Student: The binder covers a surface of a protein-tyrosine-phosphatase made of its N-terminal tail, a helix and nearby loops, rich in aromatic residues and lysines.

The target sequence is: MWFFTKQKPILSRLIPEGYVDIHSHLLPGIDDGCASWEETQMRCAELKALGIHHFTATPHIMAGVWHNNRATIEPLAQSFSDHIALESSSLHWAAEYMLDAEFTQKLQEGPLCTLKENLVLVEMSYQQPPLALYDWLFELQVEGYRPVLAHPERYNFYHGKMEEYRRLKKAGCLFQLNLPALTGYYGWPVLKTAALLLNEGLYDYSGTDVHHEKHVQALSQPLAVKNEKAVVELLQKNVDFYTK

The starting minibinder, of 68 residues, is: MKIKIEELMEQLGHDAQIATFSMLLDNDFDDFDNLEFTVDELRELLPALREADPDVSFDEFEEFLNQQ

Predicted structure:
Amino acid sequence: MWFFTKQKPILSRLIPEGYVDIHSHLLPGIDDGCASWEETQMRCAELKALGIHHFTATPHIMAGVWHNNRATIEPLAQSFSDHIALESSSLHWAAEYMLDAEFTQKLQEGPLCTLKENLVLVEMSYQQPPLALYDWLFELQVEGYRPVLAHPERYNFYHGKMEEYRRLKKAGCLFQLNLPALTGYYGWPVLKTAALLLNEGLYDYSGTDVHHEKHVQALSQPLAVKNEKAVVELLQKNVDFYTK
Amino acid sequence: MKIKIEELMEQLGHDAQIATFSMLLDNDFDDFDNLEFTVDELRELLPALREADPDVSFDEFEEFLNQQ
């Protein structure tokens, strides 16, 4: 017998005090996340039980699908404390912008809904990168923003192409790891890619990208990557995100 | 006969894929694009996986080996 197993920690047990989740879909009825305040309450309670007390709601903004903007998001986010007892918890809000044909119009109209300061959470279609990707990343930065690319490990068209990830970093992208990837929730190709990006030190932040209970449950699973130290170091980058 | 690990992985269910990936990584097999095993080596891997993850089904893994 030449194979052996190392005991792996439960991912959620690595979450440090003061961790801020910068990517979630907790606001009700606004996208494909929580459908009601009751679901929001359940997800928040589940996340708190895992050690996550600080949330950033980042509803989708996507041409033809989710027509959100500051006027739809801000009032809903401001009513959060009327429905959810925060106590020592906190809620911030931003948006997750699809890099699509309407993005340049939103950029020109500004100001964009930032995570903090000039950081803008962006995503791509899972089908293919937009043809104008690097033009839009450049324009975003010319307008004074810094792109945070959500879940780079989930784009199968980049799998096996580490040079493409390095190119995104050189173009100014920060990377946000989806935590469920580390326990295999999105499948083994995404897990493999997350491990490679993690080991090369390409991630800047993490987040849950929680839409429903199964995403939260994924955080209670054993860590499926070897480099526990790199995971702990990455999680620390989200600590006190809004106060430091 | 050498089998690429990706050929095996394509036949496994979700939980078995994750368990197999994690076991191989723990044993310092991290060059997955070039990783190959003989059938006999995979027959040694299967019981180790079952011992490590008794709640995960590896029936598809066993079926794959039986077809070799």
């Amino acid at each position: 017998m030449w194979f052996f197993t190392k005991q792996k920690p439960i991912l959620s047990r690595l979450i440090p005090e003061g961790y801020v989740d910068i990517h979630s879909h907790l606001l009700p009825g606004i996208d494909d996340g929580c459908a009601s305040w009751e679901e929001t309450q359940m997800r928040c309670a589940e996340l708190k039980a895992l050690g996550i007390h600080h949330f950033t709601a980042t509803p989708h903004i996507m041409a033809g699908v989710w027509h959100n903007n500051r006027a739809t998001i801000e009032p809903l986010a401001q009513s959060f404390s009327d429905h959810i007892a925060l106590e020592s918890s906190s809620l911030h809000w931003a948006a997750e912008y699809m890099l699509d044909a309407e993005f340049t119009q939103k950029l020109q109209e500004g100001p964009l809904c930032t995570l903090k300061e000039n950081l803008v959470l962006v995503e791509m279609s899972y089908q293919q990168p937009p043809l104008a990707l690097y033009d839009w990343l450049f324009e975003l930065q010319v307008e004074g923003y810094r792109p945070v690319l959500a879940h780079p490990e989930r784009y199968n068209f980049y799998h096996g192409k580490m040079e493409e990830y390095r190119r995104l970093k050189k173009a100014g992208c920060l990377f946000q790891l989806n935590l469920p990837a580390l326990t295999g929730y999105y499948g083994w190709p995404v897990l493999k890619t997350a491990a490679l990006l993690l080991n090369e030190g390409l991630y800047d932040y993490s987040g849950t990208d929680v839409h429903h209970e199964k995403h939260v449950q994924a955080l209670s699973q054993p860590l499926a990557v070897k480099n526990e130290k790199a995971v702990v170091e990455l999680l620390q980058k989200n600590v006190d995100f809004y106060t430091k | 006969m050498k089998i690429k690990i990706e050929e095996l992985m394509e036949q496994l269910g979700h939980d078995a894929q994750i368990a197999t990936f994690s076991m191989l990584l723990d044993n310092d097999f991290d060059d997955f694009d070039n990783l190959e095993f003989t059938v006999d080596e995979l027959r040694e891997l299967l019981p180790a996986l079952r011992e490590a993850d008794p709640d995960v089904s590896f029936d598809e893994f066993e079926e794959f080996l039986n077809q070799q």

Tutor: That is our first baseline, the best design so far. All structures and binding effects here are computed, not measured.

Student: Are M9F, I18L and F29Y likely to strengthen binding? Binder Met9, in helix 1, touches target Trp188; Ile18, in helix 2, meets target Gly184, Gly187, Trp188 and Leu191; and loop residue Phe29 meets target Trp2 and Phe3.

Tutor: No, they are predicted to weaken it greatly. Phe9 still reaches target Trp188, but Leu18 keeps only target Gly184, and Tyr29 just grazes the tail. Leucine's different branching may fit poorly, though no replacement is isolated.

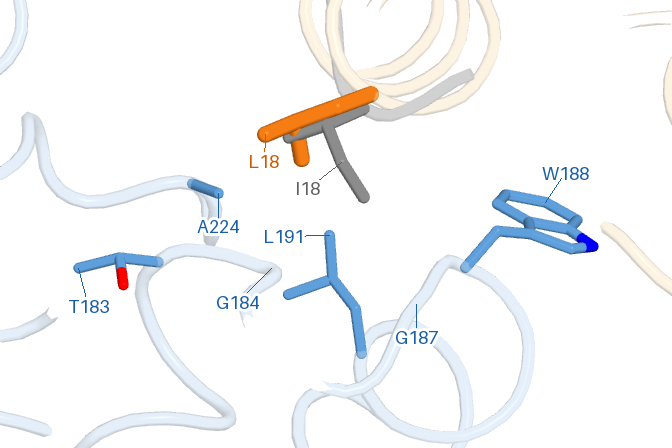
I18L beside target Gly184, Trp188 and Leu191, with the old side chain gray, the new one orange and target residues blue. The close-ups each come from a single predicted structure, whose polar contacts are dashed; the text follows the consensus of the predictions, so the two can differ.

Student: Would the M23F, F29Y, A52N variant outcompete the baseline? Binder Met23, in helix 2, brushes the target's tail, Phe29 meets target Trp2 and Phe3, and Ala52, in helix 3, touches target Thr5.

Tutor: Yes, it is predicted to, and it becomes the baseline. Binder Phe23, Tyr29 and Ala48 gather around target Phe3, Asn52 keeps target Thr5, and binder Ser22 gains a hydrogen bond to target Ala224's backbone. Enclosing that phenylalanine more fully may explain the gain.

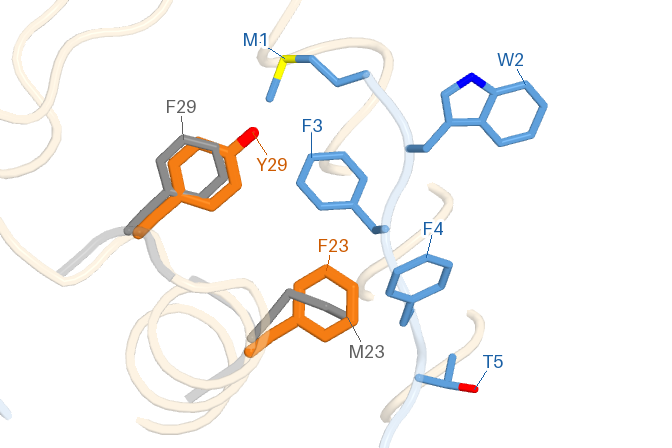
M23F and F29Y beside target Trp2, Phe3, Phe4 and Thr5.

Student: Binder Gly13 sits in a loop without lasting target contact. With G13P, would the complex be more or less stable?

Tutor: About equally stable, as modelled, so glycine stays. Proline makes no lasting contact either, and the loop apparently tolerates its rigidity.

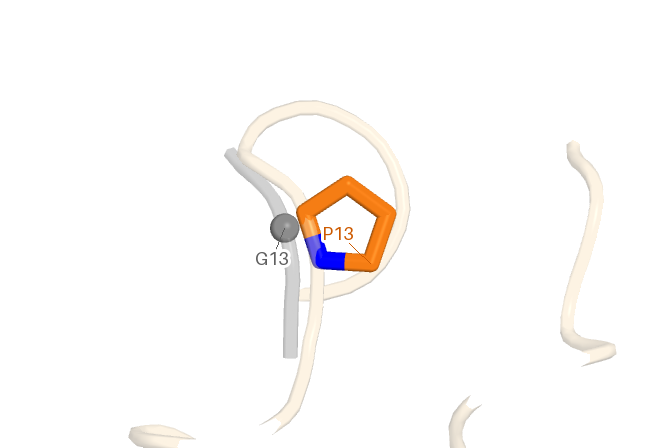
G13P, with no target residue near enough to draw.

Student: Do M9V, L45F and N52T help or hurt? Binder Met9 touches target Trp188, while Leu45 and Asn52, in helix 3, touch target Phe3 and Thr5 respectively.

Tutor: They hurt predicted binding badly. Val9 and Phe45 keep their partners, but Thr52 hardly reaches target Thr5, and binder Asp26 stops resting against target Lys6 and Lys8. The bulkier Phe45 might displace the tail, or the shorter Val9 might cover the tryptophan less well.

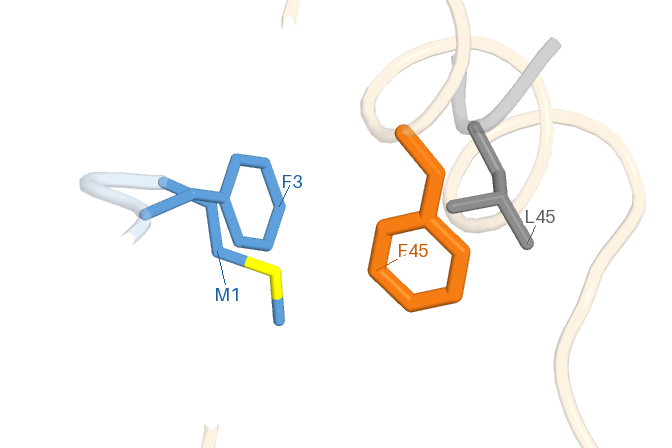
L45F beside target Met1 and Phe3.

Student: Binder Phe23 lies against target Phe3. Could F23L cost the binder some grip?

Tutor: No, the predicted grip stays about the same, and Phe23 is retained. Leu23 touches target Thr5 instead, as does binder Glu51, while binder Ala48 loses target Phe3. These changes may offset each other, so a ring seems optional here.

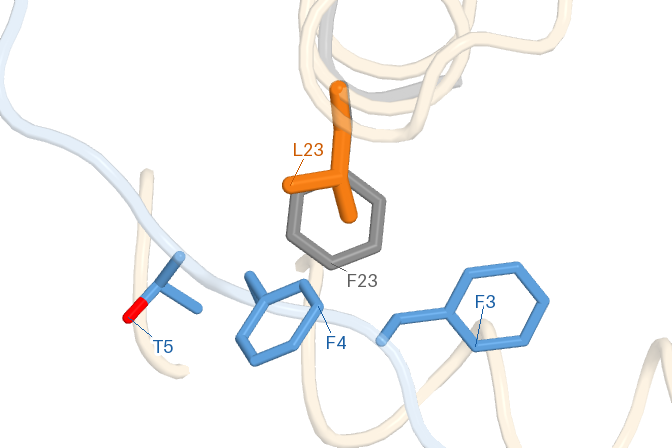
F23L beside target Phe3, Phe4 and Thr5.

Student: Are I18V, S22R and E44Q likely to strengthen binding? Binder Ile18 nestles between target Gly184 and Leu191. Ser22, in helix 2, and Glu44, in helix 3, hydrogen-bond to the target backbone at Ala224 and Met1 respectively.

Tutor: No, much weaker binding is expected. Gln44 keeps its hydrogen bond, but Val18 reaches only target Gly184, and Arg22 trades serine's bond for contact with target Lys8 and Ala224. Valine may be too short, and arginine brings positive charge beside a lysine.

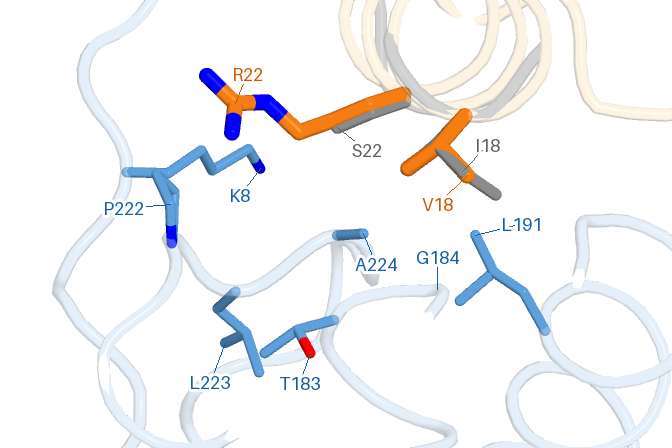
I18V and S22R beside target Lys8, Gly184, Leu191 and Ala224.

Student: Would the M9R, F37Y, E44K variant outcompete the baseline? Binder Met9 touches target Trp188, while loop residue Phe37 and Glu44 both engage target Met1.

Tutor: No, it is predicted to lose heavily. No reliable placement emerges, so contacts cannot explain why. Added positive charge may suit this lysine-rich surface poorly.

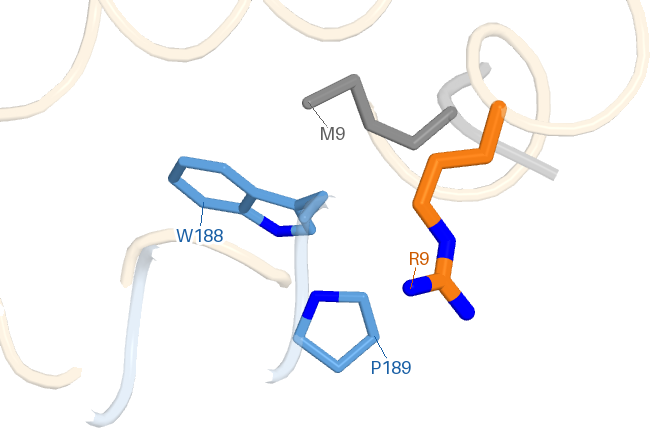
M9R beside target Trp188 and Pro189.

Student: With E6D, N27S and F32W, would the complex be more or less stable? Binder Glu6, in helix 1, touches target Trp188. Asn27, ending helix 2, touches target Phe3 and hydrogen-bonds to target Phe4's backbone. Loop residue Phe32 lies against target Lys192.

Tutor: Far less stable, by prediction. Trp32 reaches target Trp188 and Lys192, but Asp6 only skims the tryptophan, Ser27 lets go of the tail, and binder Asp26 loses its salt bridge to target Lys8. Serine may be too short to hold the tail in place.

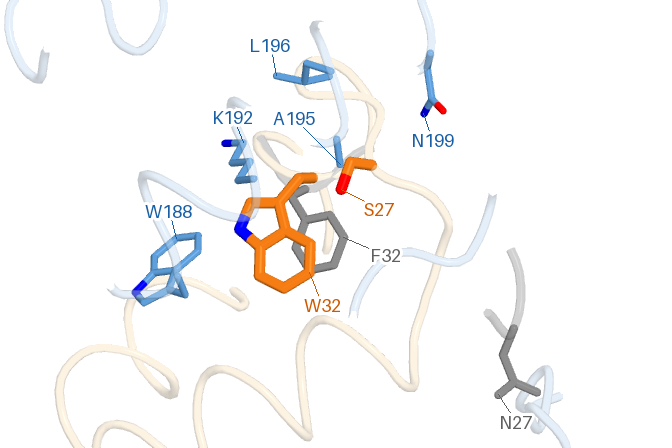
N27S and F32W with target Trp188, Lys192 and Ala195, the old binder overlaid on the new pose.

Student: Do Q17M, L25E and E41V help or hurt? In binder helix 2, Gln17 touches target Trp188 and Leu25 touches target Val225 and Lys226. Glu41, in helix 3, meets target Met1.

Tutor: They hurt, according to the prediction. Met17 adds target Gly187, Glu25 hydrogen-bonds with target Lys226, and Val41 only brushes target Trp2. The binder shifts, its His14 losing a hydrogen bond to target Gly184 and its Ile18 leaving target Gly187 and Trp188. Those losses may outweigh the new contacts.

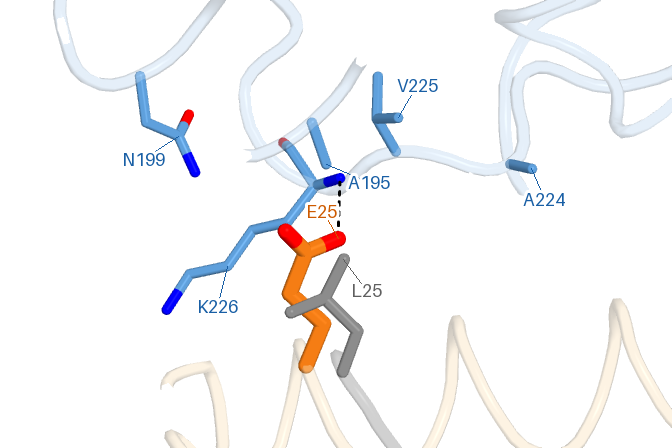
L25E beside target Ala224, Val225 and Lys226.

Student: Could K4S, N34E and S57D cost some grip? All three positions lie in binder loops, without lasting target contact.

Tutor: No, the predicted grip tightens, and this variant becomes the baseline. The new residues make no lasting contacts either, so direct contact does not explain it. Each replacement makes the binder more negative, which may attract the target's lysines from a distance.

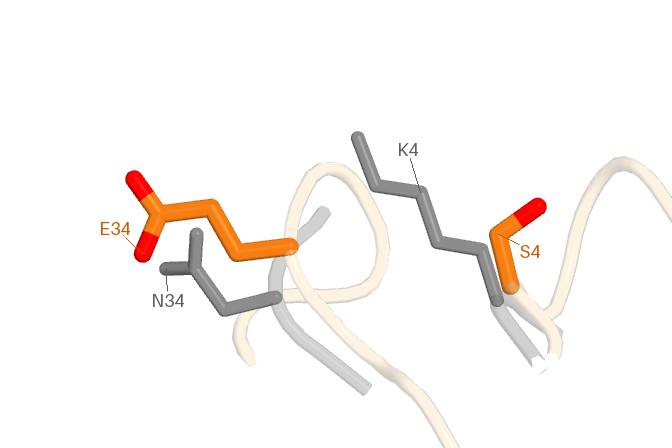
K4S and N34E, with no target residue near enough to draw.

Student: Is L25E alone likely to strengthen binding? Binder Leu25 still rests against target Val225 and Lys226.

Tutor: Yes, that is the prediction, and Glu25 joins the baseline. It gives up target Val225 but lies along target Lys226 and hydrogen-bonds to its backbone. A negatively charged acceptor plausibly suits that spot. The earlier setback with L25E therefore probably involves its companion replacements or the different baseline.

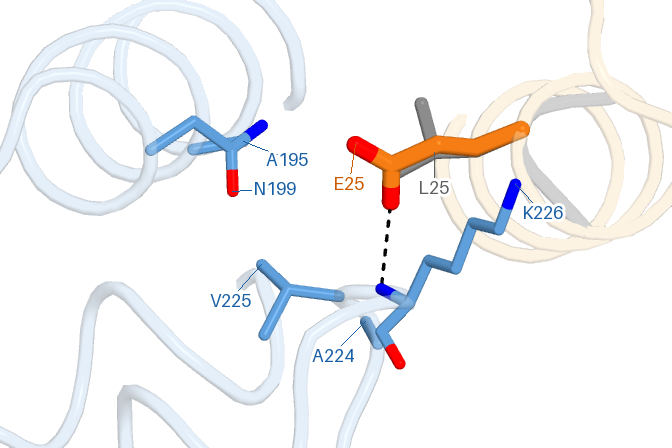
L25E with target Asn199, Val225 and Lys226.

Student: Would the I18L, F21Y, E44V variant outcompete the baseline? Binder Ile18 spans target Gly184, Gly187, Trp188 and Leu191. Phe21, a helical turn along, touches target Trp188, Leu191 and Lys192, and Glu44 bonds to target Met1's backbone.

Tutor: No, it is expected to lose by a wide margin. Tyr21 keeps the same partners, but Leu18 loses target Gly187 and Leu191, and Val44 touches target Met1 without the hydrogen bond. Leucine again seems a poor fit, and removing a negative charge may contribute.

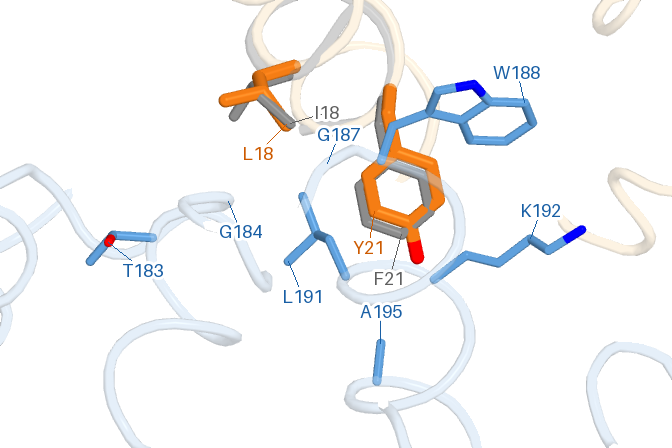
I18L and F21Y beside target Gly184, Trp188, Leu191 and Lys192.

Student: With Q17L, E44F and A48P, would the complex be more or less stable? Binder Gln17 touches target Trp188, Glu44 bonds to target Met1, and Ala48, in helix 3, touches target Phe3.

Tutor: Much less stable, as computed, with no dependable pose from which to read contacts. Proline lacks the backbone hydrogen that a helix uses for bonding, so it may distort helix 3.

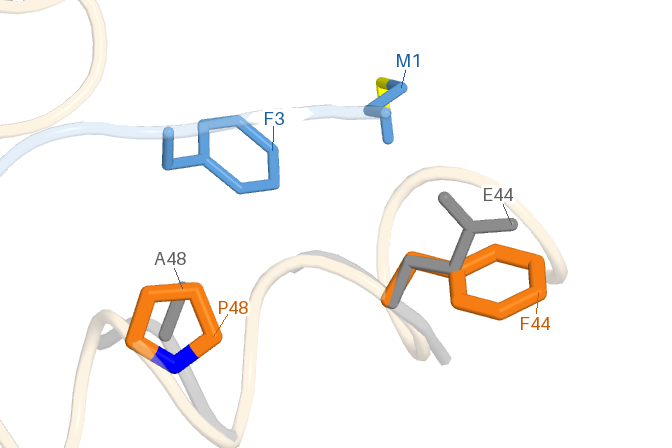
E44F and A48P beside target Met1 and Phe3, the variant overlaid on the baseline's pose.

Student: Do M9P, F21K and L45G help or hurt? Binder Met9 and Phe21 share target Trp188, Phe21 also meets target Leu191 and Lys192, and Leu45 touches target Phe3.

Tutor: They severely hurt predicted binding, and the binder's position becomes too uncertain to assign contacts. Proline and glycine may destabilize their helices, while lysine would replace a hydrophobic ring with positive charge near target Lys192.

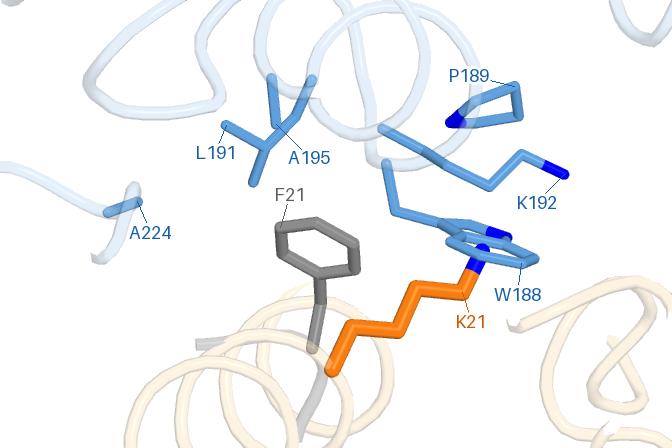
F21K beside target Trp188, Leu191 and Lys192, the variant overlaid on the baseline's pose.

Student: Could F21Y, F23I and F32L cost some grip? Binder Phe21 sits against target Trp188, Leu191 and Lys192, Phe23 against target Phe3, and Phe32 against target Lys192.

Tutor: Yes, the modelled grip loosens sharply. Tyr21 and Leu32 keep their partners, but Ile23 only grazes the tail, and binder Ala48 loses target Phe3. Since F23L loses similar contacts harmlessly, that is an incomplete explanation. Burying tyrosine's hydroxyl might also be costly.

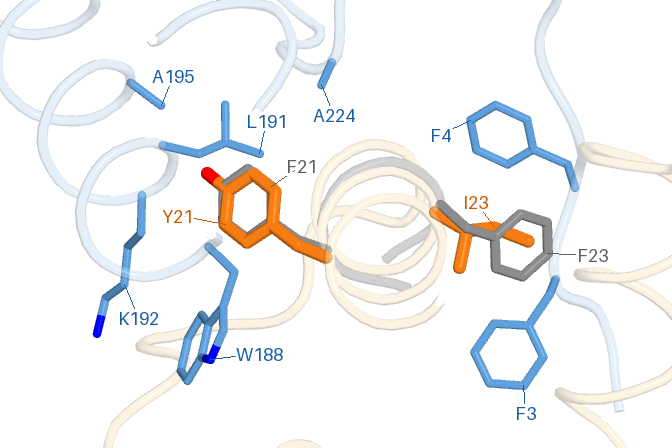
F21Y and F23I beside target Phe3, Trp188, Leu191 and Lys192.

Student: Are Y29H, D33H and E41M likely to strengthen binding? In the binder's loop, Tyr29 touches target Phe3 and Asp33 forms a salt bridge with target Lys192. Binder Glu41 touches target Met1.

Tutor: No, they are predicted to weaken it greatly. Met41 keeps its partner, but His29 leaves target Phe3, its backbone bonding to target Lys226, and His33 touches target Lys192 without a salt bridge. Losing both acids and the aromatic contact plausibly contributes.

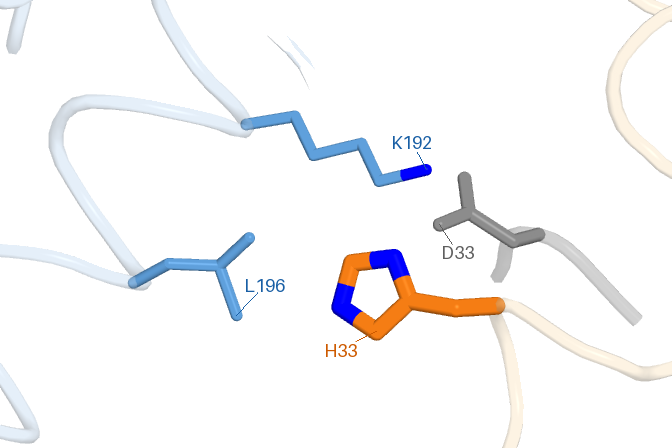
D33H beside target Lys192 and Leu196, the old binder overlaid on the new pose.

Student: Which design comes out best overall?

Tutor: The one carrying K4S, M23F, L25E, F29Y, N34E, A52N and S57D. It is predicted to bind far better than the start, with a confidently modelled interface.

Its sequence is: MKISIEELMEQLGHDAQIATFSFLEDNDYDDFDELEFTVDELRELLPALRENDPDVDFDEFEEFLNQQ

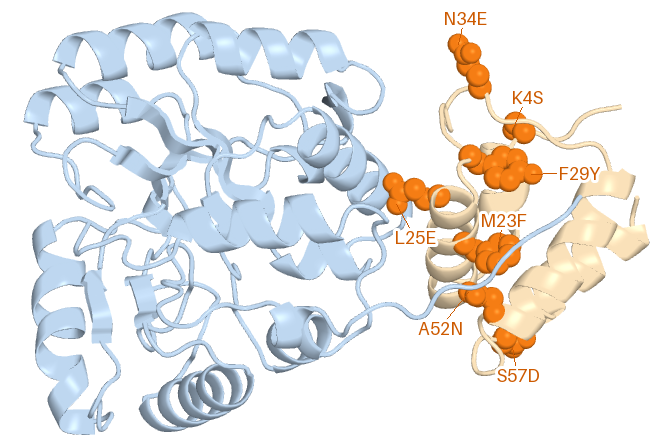
The whole final complex, with the target pale blue, the binder pale orange and side chains that differ from the start as orange spheres.

Student: So what does this target want from a binder?

Tutor: The predictions favor two hydrophobic patches. Binder Met9, Gln17, Ile18 and Phe21 cover target Trp188, with isoleucine reaching more of the surrounding surface than leucine or valine. Binder Phe23, Tyr29, Leu45 and Ala48 enclose target Phe3, though leucine serves about as well at 23.

They also favor polar side chains that hydrogen-bond to the target's backbone, namely binder His14, Ser22, Glu25, Asn27 and Glu44. Acids complete the interface: binder Asp26, Asp28 and Asp33 pair with target Lys8, Lys226 and Lys192 respectively, and more negative loops appear useful.

They disfavor variants that add positive charge, remove interface acids, reshape Ile18, shorten Asn27, replace Phe21, or put proline or glycine into helices. Those warnings all come from combined replacements, so each one's share remains an inference.